Biochemist: The target is a cytoplasmic protein from Pseudomonadota: MNDFDADALKRLVTVTMPFGKHKGTVIADLPGNYLNWFAREGFPPGQIGALLALMHELDHNGLSHLLRPLRGRT

The starting design is an antibody Fv: VH: EVQLVQSGAEVKKPGSSVKVSCKASGGTFRSYYFSWVRQAPGQGLEWMGAIDPEDGHKNYAQKFQGRVTITADESTSTAYMELSSLRSEDTAVYYCARTRKSSGTMDYWGQGTLVTVSS VL: NFMLTQPHSVSESPGKTVTISCTRSSGLHLKIIDQWYQQRPGSAPTTVIYEDDKRPSGVPDRFSGSIDSSSNSASLTISGLKTEDEADYYCQSSIPIIKFAVFGGGTKLTVL

This is the structural model for those sequences.
Amino acid sequence: MNDFDADALKRLVTVTMPFGKHKGTVIADLPGNYLNWFAREGFPPGQIGALLALMHELDHNGLSHLLRPLRGRT
Amino acid sequence: EVQLVQSGAEVKKPGSSVKVSCKASGGTFRSYYFSWVRQAPGQGLEWMGAIDPEDGHKNYAQKFQGRVTITADESTSTAYMELSSLRSEDTAVYYCARTRKSSGTMDYWGQGTLVTVSS
Amino acid sequence: NFMLTQPHSVSESPGKTVTISCTRSSGLHLKIIDQWYQQRPGSAPTTVIYEDDKRPSGVPDRFSGSIDSSSNSASLTISGLKTEDEADYYCQSSIPIIKFAVFGGGTKLTVL
Repeated sequence: MNDFDADALKRLVTVTMPFGKHKGTVIADLPGNYLNWFAREGFPPGQIGALLALMHELDHNGLSHLLRPLRGRT
Repeated sequence: EVQLVQSGAEVKKPGSSVKVSCKASGGTFRSYYFSWVRQAPGQGLEWMGAIDPEDGHKNYAQKFQGRVTITADESTSTAYMELSSLRSEDTAVYYCARTRKSSGTMDYWGQGTLVTVSS
Repeated sequence: NFMLTQPHSVSESPGKTVTISCTRSSGLHLKIIDQWYQQRPGSAPTTVIYEDDKRPSGVPDRFSGSIDSSSNSASLTISGLKTEDEADYYCQSSIPIIKFAVFGGGTKLTVL
């Protein structure tokens, strides 16, 4: 039972992918099929894996729009 | 003490718009979000959206995206909700609620504004 | 969007204990803050539980809130039921950082 801190939503729109095909892409901008691949093969350990799992959960449940208020905040 | 006073009841025709006001007193207006919640006759509470008067940022429920506009005027300590393209299903009591930024708790509510959309 | 499901109605005798459930439809593993509101006919809602399990000043301690992360649910428990507790009760989940909220469908409590 891993409930993510709500501040994790901020990280989805700020943190970039540190490796792989989409290195440098903001996590929230990753393609859904890329996230699905991690869900099938396993998420990486550590903080980046946790963010990928959260983003996949939002994307899979059609909840990506919850991030809209955080995009463009300055 | 804290008080939220809303504008009076309105009767509207389908296709028109309504704008409800909510004047807050007894607190620091910019320190809170202001939420709008409606309740159709005999039905439950329905969240419409909220605004932070400090920075003007807002969020709307997906159902109302494109039809609702929530604004706030810090100089008058007044929040507003405008709903356009009214239909008979929009007949409801519309509430404003002062909302704690830390929790989303709606700790004080206005008296409600009945909007009737006659077909 | 996720939905909150509450029983449509519950009833119990004076002096007894009732628990009203509130279950999120989505298995989203994000920390979400839950509130409970009481509403009497013709009146605006009032807060009986905020931040999952806290009572506002003036709310009797026979009202309590709890959460169960494993079942993705929240509960309002009212012990020592009184006839004045007869009302509609709404759960509400919030994600304050994005100003998001959603209400459950409401539960009519009847005290027999």

How does it sit?

Structural biologist: Mostly on its light chain (LC), with the heavy chain (HC) alongside. Numbering is sequential along each chain, and residues without a chain label are the target's. In CDR-L1, LC L28, LC H29 and LC L30 cover a patch around F4 and E57. In CDR-L3, LC I98 and LC F100 rest against L66, while the HC reaches H65, P69 and R73. These structures and all the outcomes are computed, not measured, so real binding may differ.

Biochemist: What happens with LC G27A/L28H/I97L?

Structural biologist: Predicted binding is weaker. In the parent, our best design so far, LC G27 grazes E57, LC L28 lies against E57, L58 and L63, and LC I97 meets K10. The variant cannot be placed reliably. Histidine may suit those target leucines poorly, but no mutation is isolated.

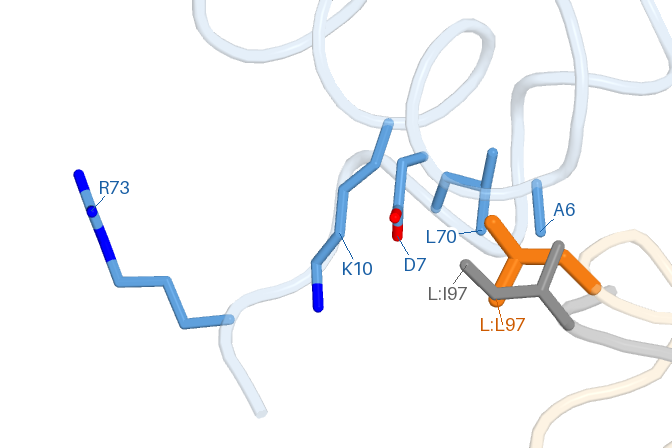
LC I97L near target A6, K10 and L70, with the old side chain gray, the new one orange and target residues blue. In every panel, a dashed line is a polar contact in that particular model; the text counts only contacts that most of the models share.

Biochemist: And HC H57Y with LC S26H/L28I?

Structural biologist: That comes out behind in the prediction. In the parent, HC H57 leans on R73 and LC S26 skims N61. The new arrangement is uncertain. Both steps replace LC L28, which hints that its shape matters without proving it.

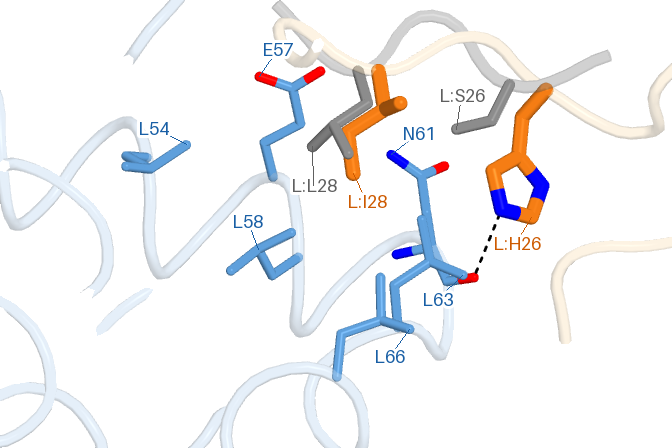
LC S26H/L28I beside target E57, L58, N61 and L63.

Biochemist: What about LC I97L alone?

Structural biologist: Predicted affinity increases, and this becomes the parent. Leucine keeps the K10 contact and adds A6, on a target helix. Moving the branch farther from the backbone probably improves the fit. It also suggests that the first step's setback comes from its CDR-L1 mutations.

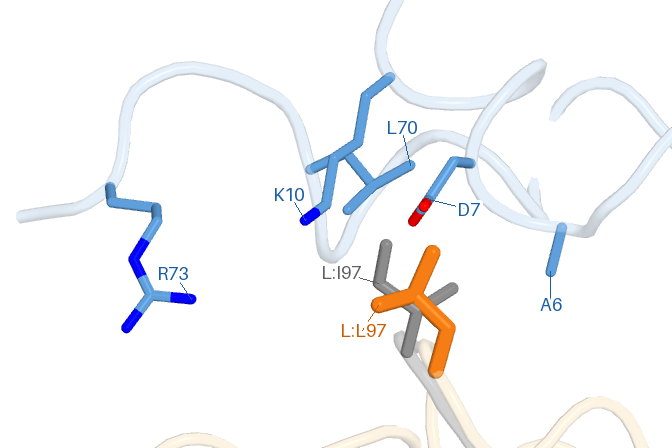
LC I97L with target A6, D7 and K10.

Biochemist: How does HC H57T/K58A with LC H29L fare?

Structural biologist: It comes out ahead in the prediction, and all three carry forward. LC H29 touches M1 and hydrogen-bonds to E57 and the F4 backbone. Leucine retains a backbone bond to E57 and nestles among F4, A53 and E57, plausibly suiting this partly nonpolar patch. HC T57 lets go of R73, and HC position 58 stays at the fringe of P69. The antibody also shifts, with HC Y60 and HC Q62 gaining backbone bonds to H65, so the credit cannot be divided.

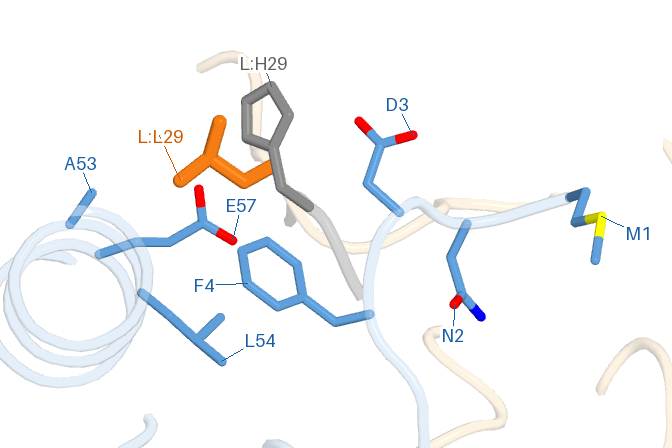
LC H29L among target F4, A53, L54 and E57.

Biochemist: What does LC F100Y do?

Structural biologist: Predicted binding is much weaker. Either ring lies against L63 and L66, so the added hydroxyl may be costly in nonpolar surroundings. LC L29 and LC L30 also lose F4. New HC contacts, including a salt bridge from HC D55 to R73, evidently do not compensate.

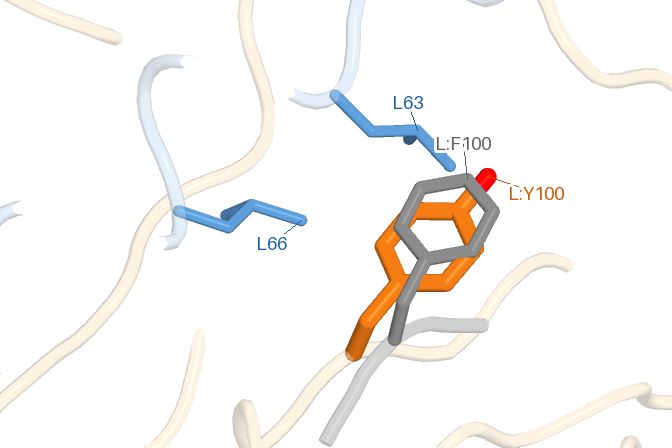
LC F100Y beside target L63 and L66.

Biochemist: And reversing a charge with LC K31E?

Structural biologist: That is computed to be strongly unfavorable. LC K31 has no persistent target contact in the parent, and the variant has no dependable placement, so contacts do not explain it. Repulsion from acidic target residues such as E57 is one possibility.

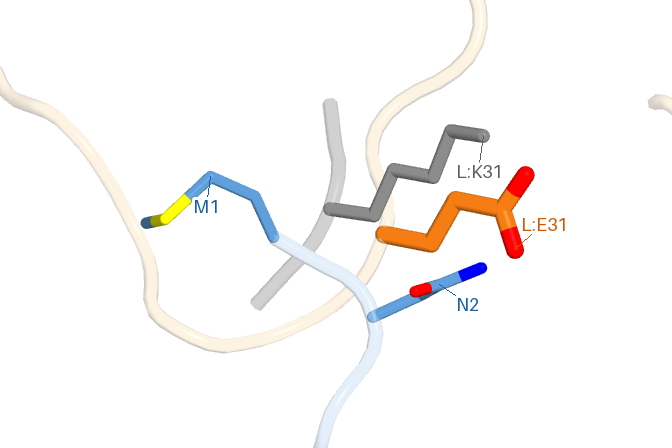
LC K31E near target M1 and N2.

Biochemist: What about LC L29F?

Structural biologist: Predicted affinity decreases sharply. Leucine fits against F4, A53 and E57, whereas phenylalanine leaves the binding arrangement unresolved. Both are hydrophobic, so I suspect the rigid ring is too bulky here.

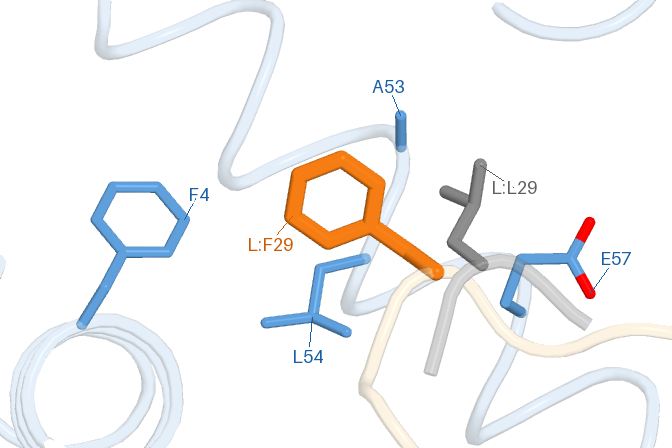
LC L29F with target F4, A53, L54 and E57.

Biochemist: How does HC N59V compare with the parent?

Structural biologist: Predicted binding is stronger, so valine stays. This CDR-H2 asparagine rests on L66, while valine only brushes L66 and P69. Nearby, however, HC T57 gains contact with P69 and a hydrogen bond to R73. The benefit may be indirect, with a compact, branched residue helping the loop settle.

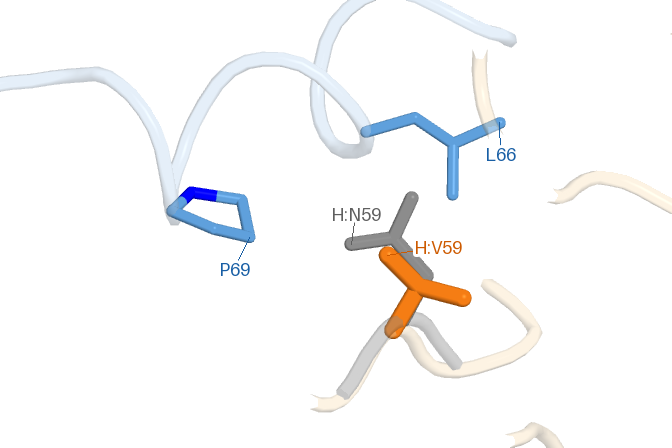
HC N59V beside target L66 and P69.

Biochemist: And HC T57H together with LC I98L?

Structural biologist: The pair is computed to be favorable and joins the parent. The restored histidine keeps the hydrogen bond to R73 and also lies against that arginine. LC L98 holds L9 and L66 but gives up isoleucine's contact with L63. Either the broader histidine ring or leucine's shape could be responsible.

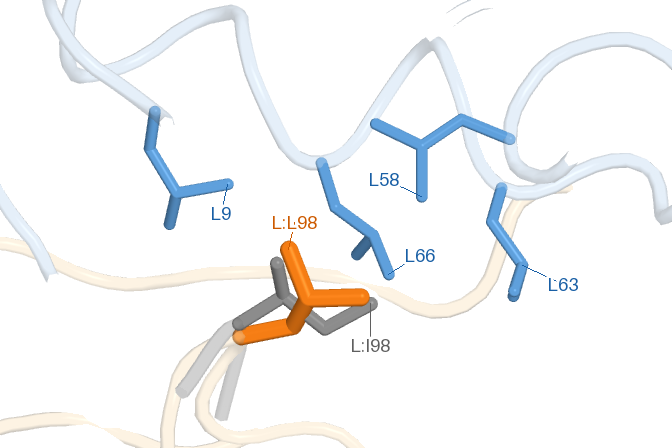
LC I98L among target L9, L58, L63 and L66.

Biochemist: What follows from LC L30D?

Structural biologist: It falls far behind in the prediction. LC L30 covers F4 and L54 and makes a backbone bond to E57; aspartate merely grazes M1. Neighboring LC L29 loses F4, A53 and its own bond to E57. A carboxylate seems ill suited to a nonpolar patch bordered by glutamate.

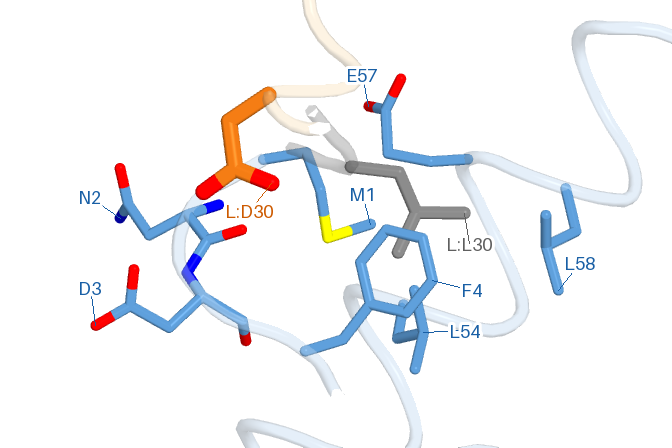
LC L30D near target M1, F4, L54 and E57.

Biochemist: What about LC L29N/L97N/F100W?

Structural biologist: Predicted binding is far weaker. LC N29 keeps the backbone bond to E57 but loses leucine's packing. LC L97, which in this parent spans F4, D5, A6 and L9, gives way to an asparagine touching A6 and bonding to the backbone of target N2. LC W100 still meets L63 and L66, while HC H57 releases R73. Lost hydrophobic coverage is a likely cause, though the effects are entangled.

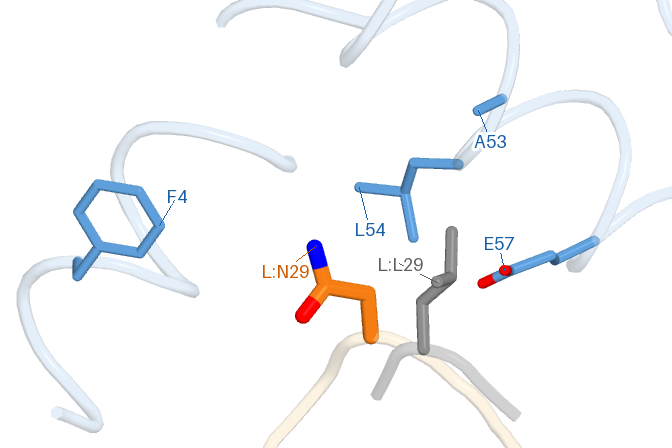
LC L29N beside target F4, A53 and E57.

Biochemist: And LC L28Q by itself?

Structural biologist: There is a large decrease in predicted affinity. Leucine's packing against E57 is exchanged for a backbone hydrogen bond, while LC L30 loses F4 and HC H57 loses R73. This leucine may help position the wider interface, a job a flexible polar side chain seems to do poorly.

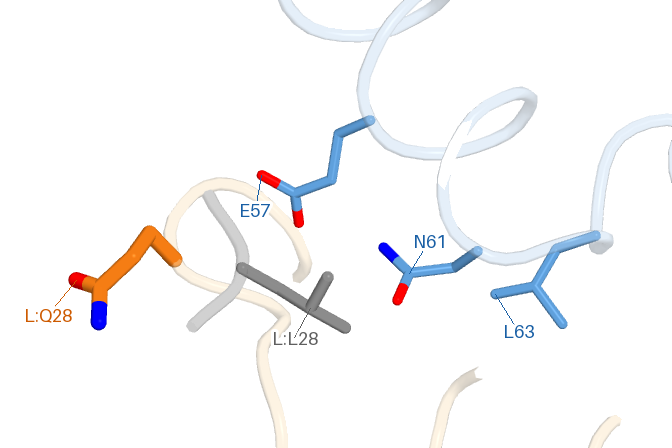
LC L28Q with target E57, N61 and L63.

Biochemist: How does LC I95L/L97W/L98V turn out?

Structural biologist: It is computed to be very unfavorable. LC position 95 only skims L63 either way. LC W97 retains just A6 from leucine's patch, the shorter LC V98 keeps L66 but misses L9, and HC Q62 parts from H65. All the replacements are hydrophobic, which suggests that shape matters too.

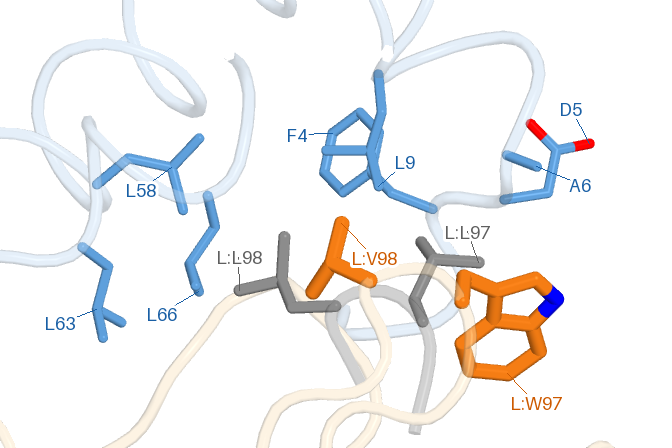
LC L97W/L98V among target F4, A6, L9 and L66.

Biochemist: What does the step to LC L28K/L97I give?

Structural biologist: Much weaker predicted binding. Lysine trades packing on E57 for a backbone bond, with no salt bridge appearing despite the opposite charges. LC I97 keeps A6 but meets M1 and L70 in place of F4, D5 and L9. That agrees with the earlier preference for leucine at both positions, without separating their effects.

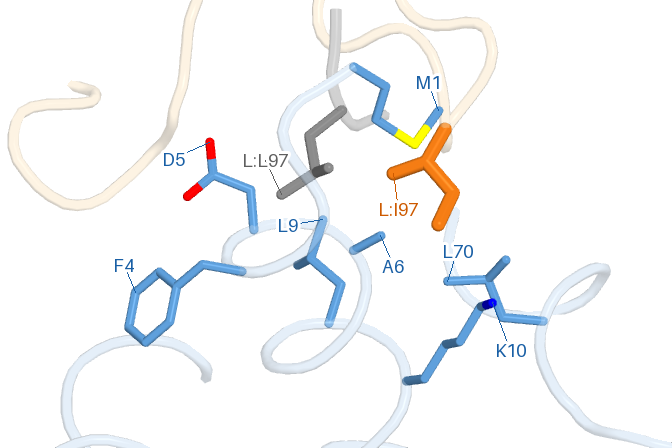
LC L97I near target M1, F4, A6, L9 and L70.

Biochemist: And LC G27N/L28K/L97S?

Structural biologist: Predicted affinity decreases. LC N27, like glycine, hardly reaches E57, and LC K28 now only brushes it too. Little LC S97 retains D5 alone, while LC L29 and LC L30 both slip off F4. Uncovering that aromatic residue plausibly contributes, but no single mutation can be blamed.

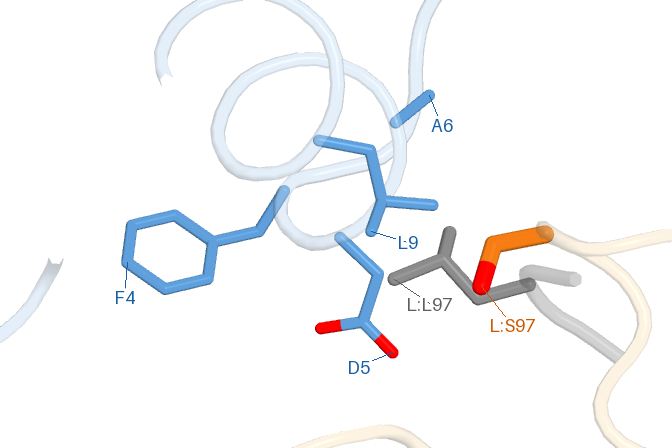
LC L97S with target F4, D5, A6 and L9.

Biochemist: What about HC V59L?

Structural biologist: It comes out behind in the prediction, so valine remains. Leucine presses against L66 and P69, which valine only skirts, but HC H57 loses both its packing and its hydrogen bond with R73. The extra bulk may displace the loop. Like the asparagine comparison, this suggests that closer contact here matters less than letting HC position 57 reach R73.

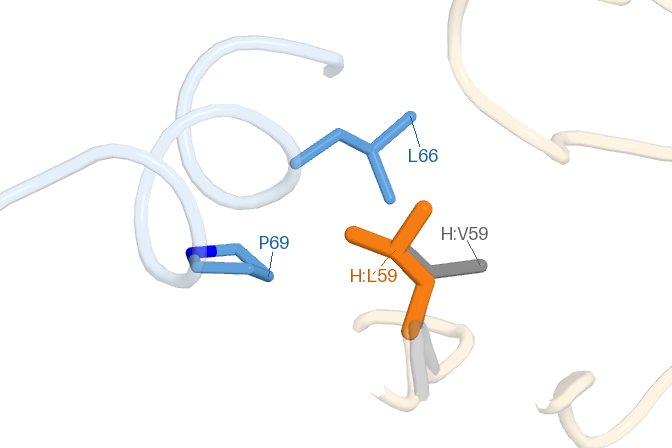
HC V59L beside target L66 and P69.

Biochemist: Which design ranks best overall?

Structural biologist: The one carrying HC K58A/N59V and LC H29L/I97L/I98L: VH: EVQLVQSGAEVKKPGSSVKVSCKASGGTFRSYYFSWVRQAPGQGLEWMGAIDPEDGHAVYAQKFQGRVTITADESTSTAYMELSSLRSEDTAVYYCARTRKSSGTMDYWGQGTLVTVSS VL: NFMLTQPHSVSESPGKTVTISCTRSSGLLLKIIDQWYQQRPGSAPTTVIYEDDKRPSGVPDRFSGSIDSSSNSASLTISGLKTEDEADYYCQSSIPLLKFAVFGGGTKLTVL

Its predicted binding is far stronger than the starting design's, and its interface is modelled with confidence.

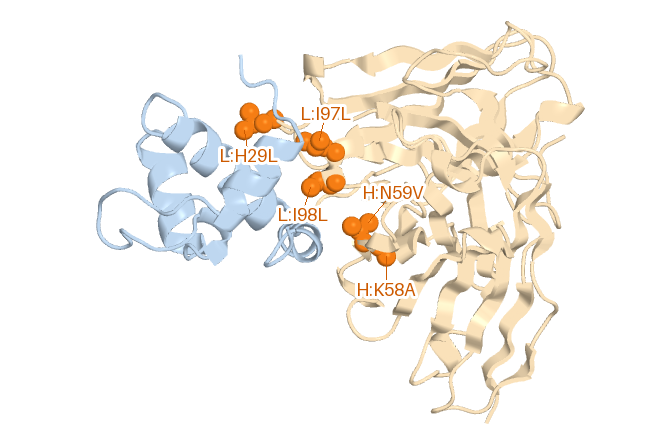
The whole final complex, with the target pale blue, the binder pale orange and side chains that differ from the start as orange spheres.

Biochemist: So what does this target want from a binder?

Structural biologist: The predictions favor well-fitted nonpolar side chains, edged by hydrogen bonds. In CDR-L1, that means leucines at LC 28, 29 and 30, together covering F4, A53, L54 and E57, with backbone bonds to E57. In CDR-L3, it means LC L97 across F4, D5, A6 and L9, and LC F100 against L63 and L66. LC L98 bridges L9 and L66, although its benefit is never isolated.

On the HC, they favor compact valine at 59, beside a histidine at 57 that engages R73. The framework also takes part: HC Y60 and HC Q62 bond to H65, HC Q65 rests on R68, and LC F2 joins the loop residue LC S26 in bonding to N61.

The predictions disfavor polar or charged replacements for the LC leucines, a bulky ring at LC 29, a hydroxyl on LC F100, glutamate at LC 31 and the longer leucine at HC 59. Above all, they suggest judging a mutation across the whole interface, since a local gain can come with a lost hold on F4 or R73.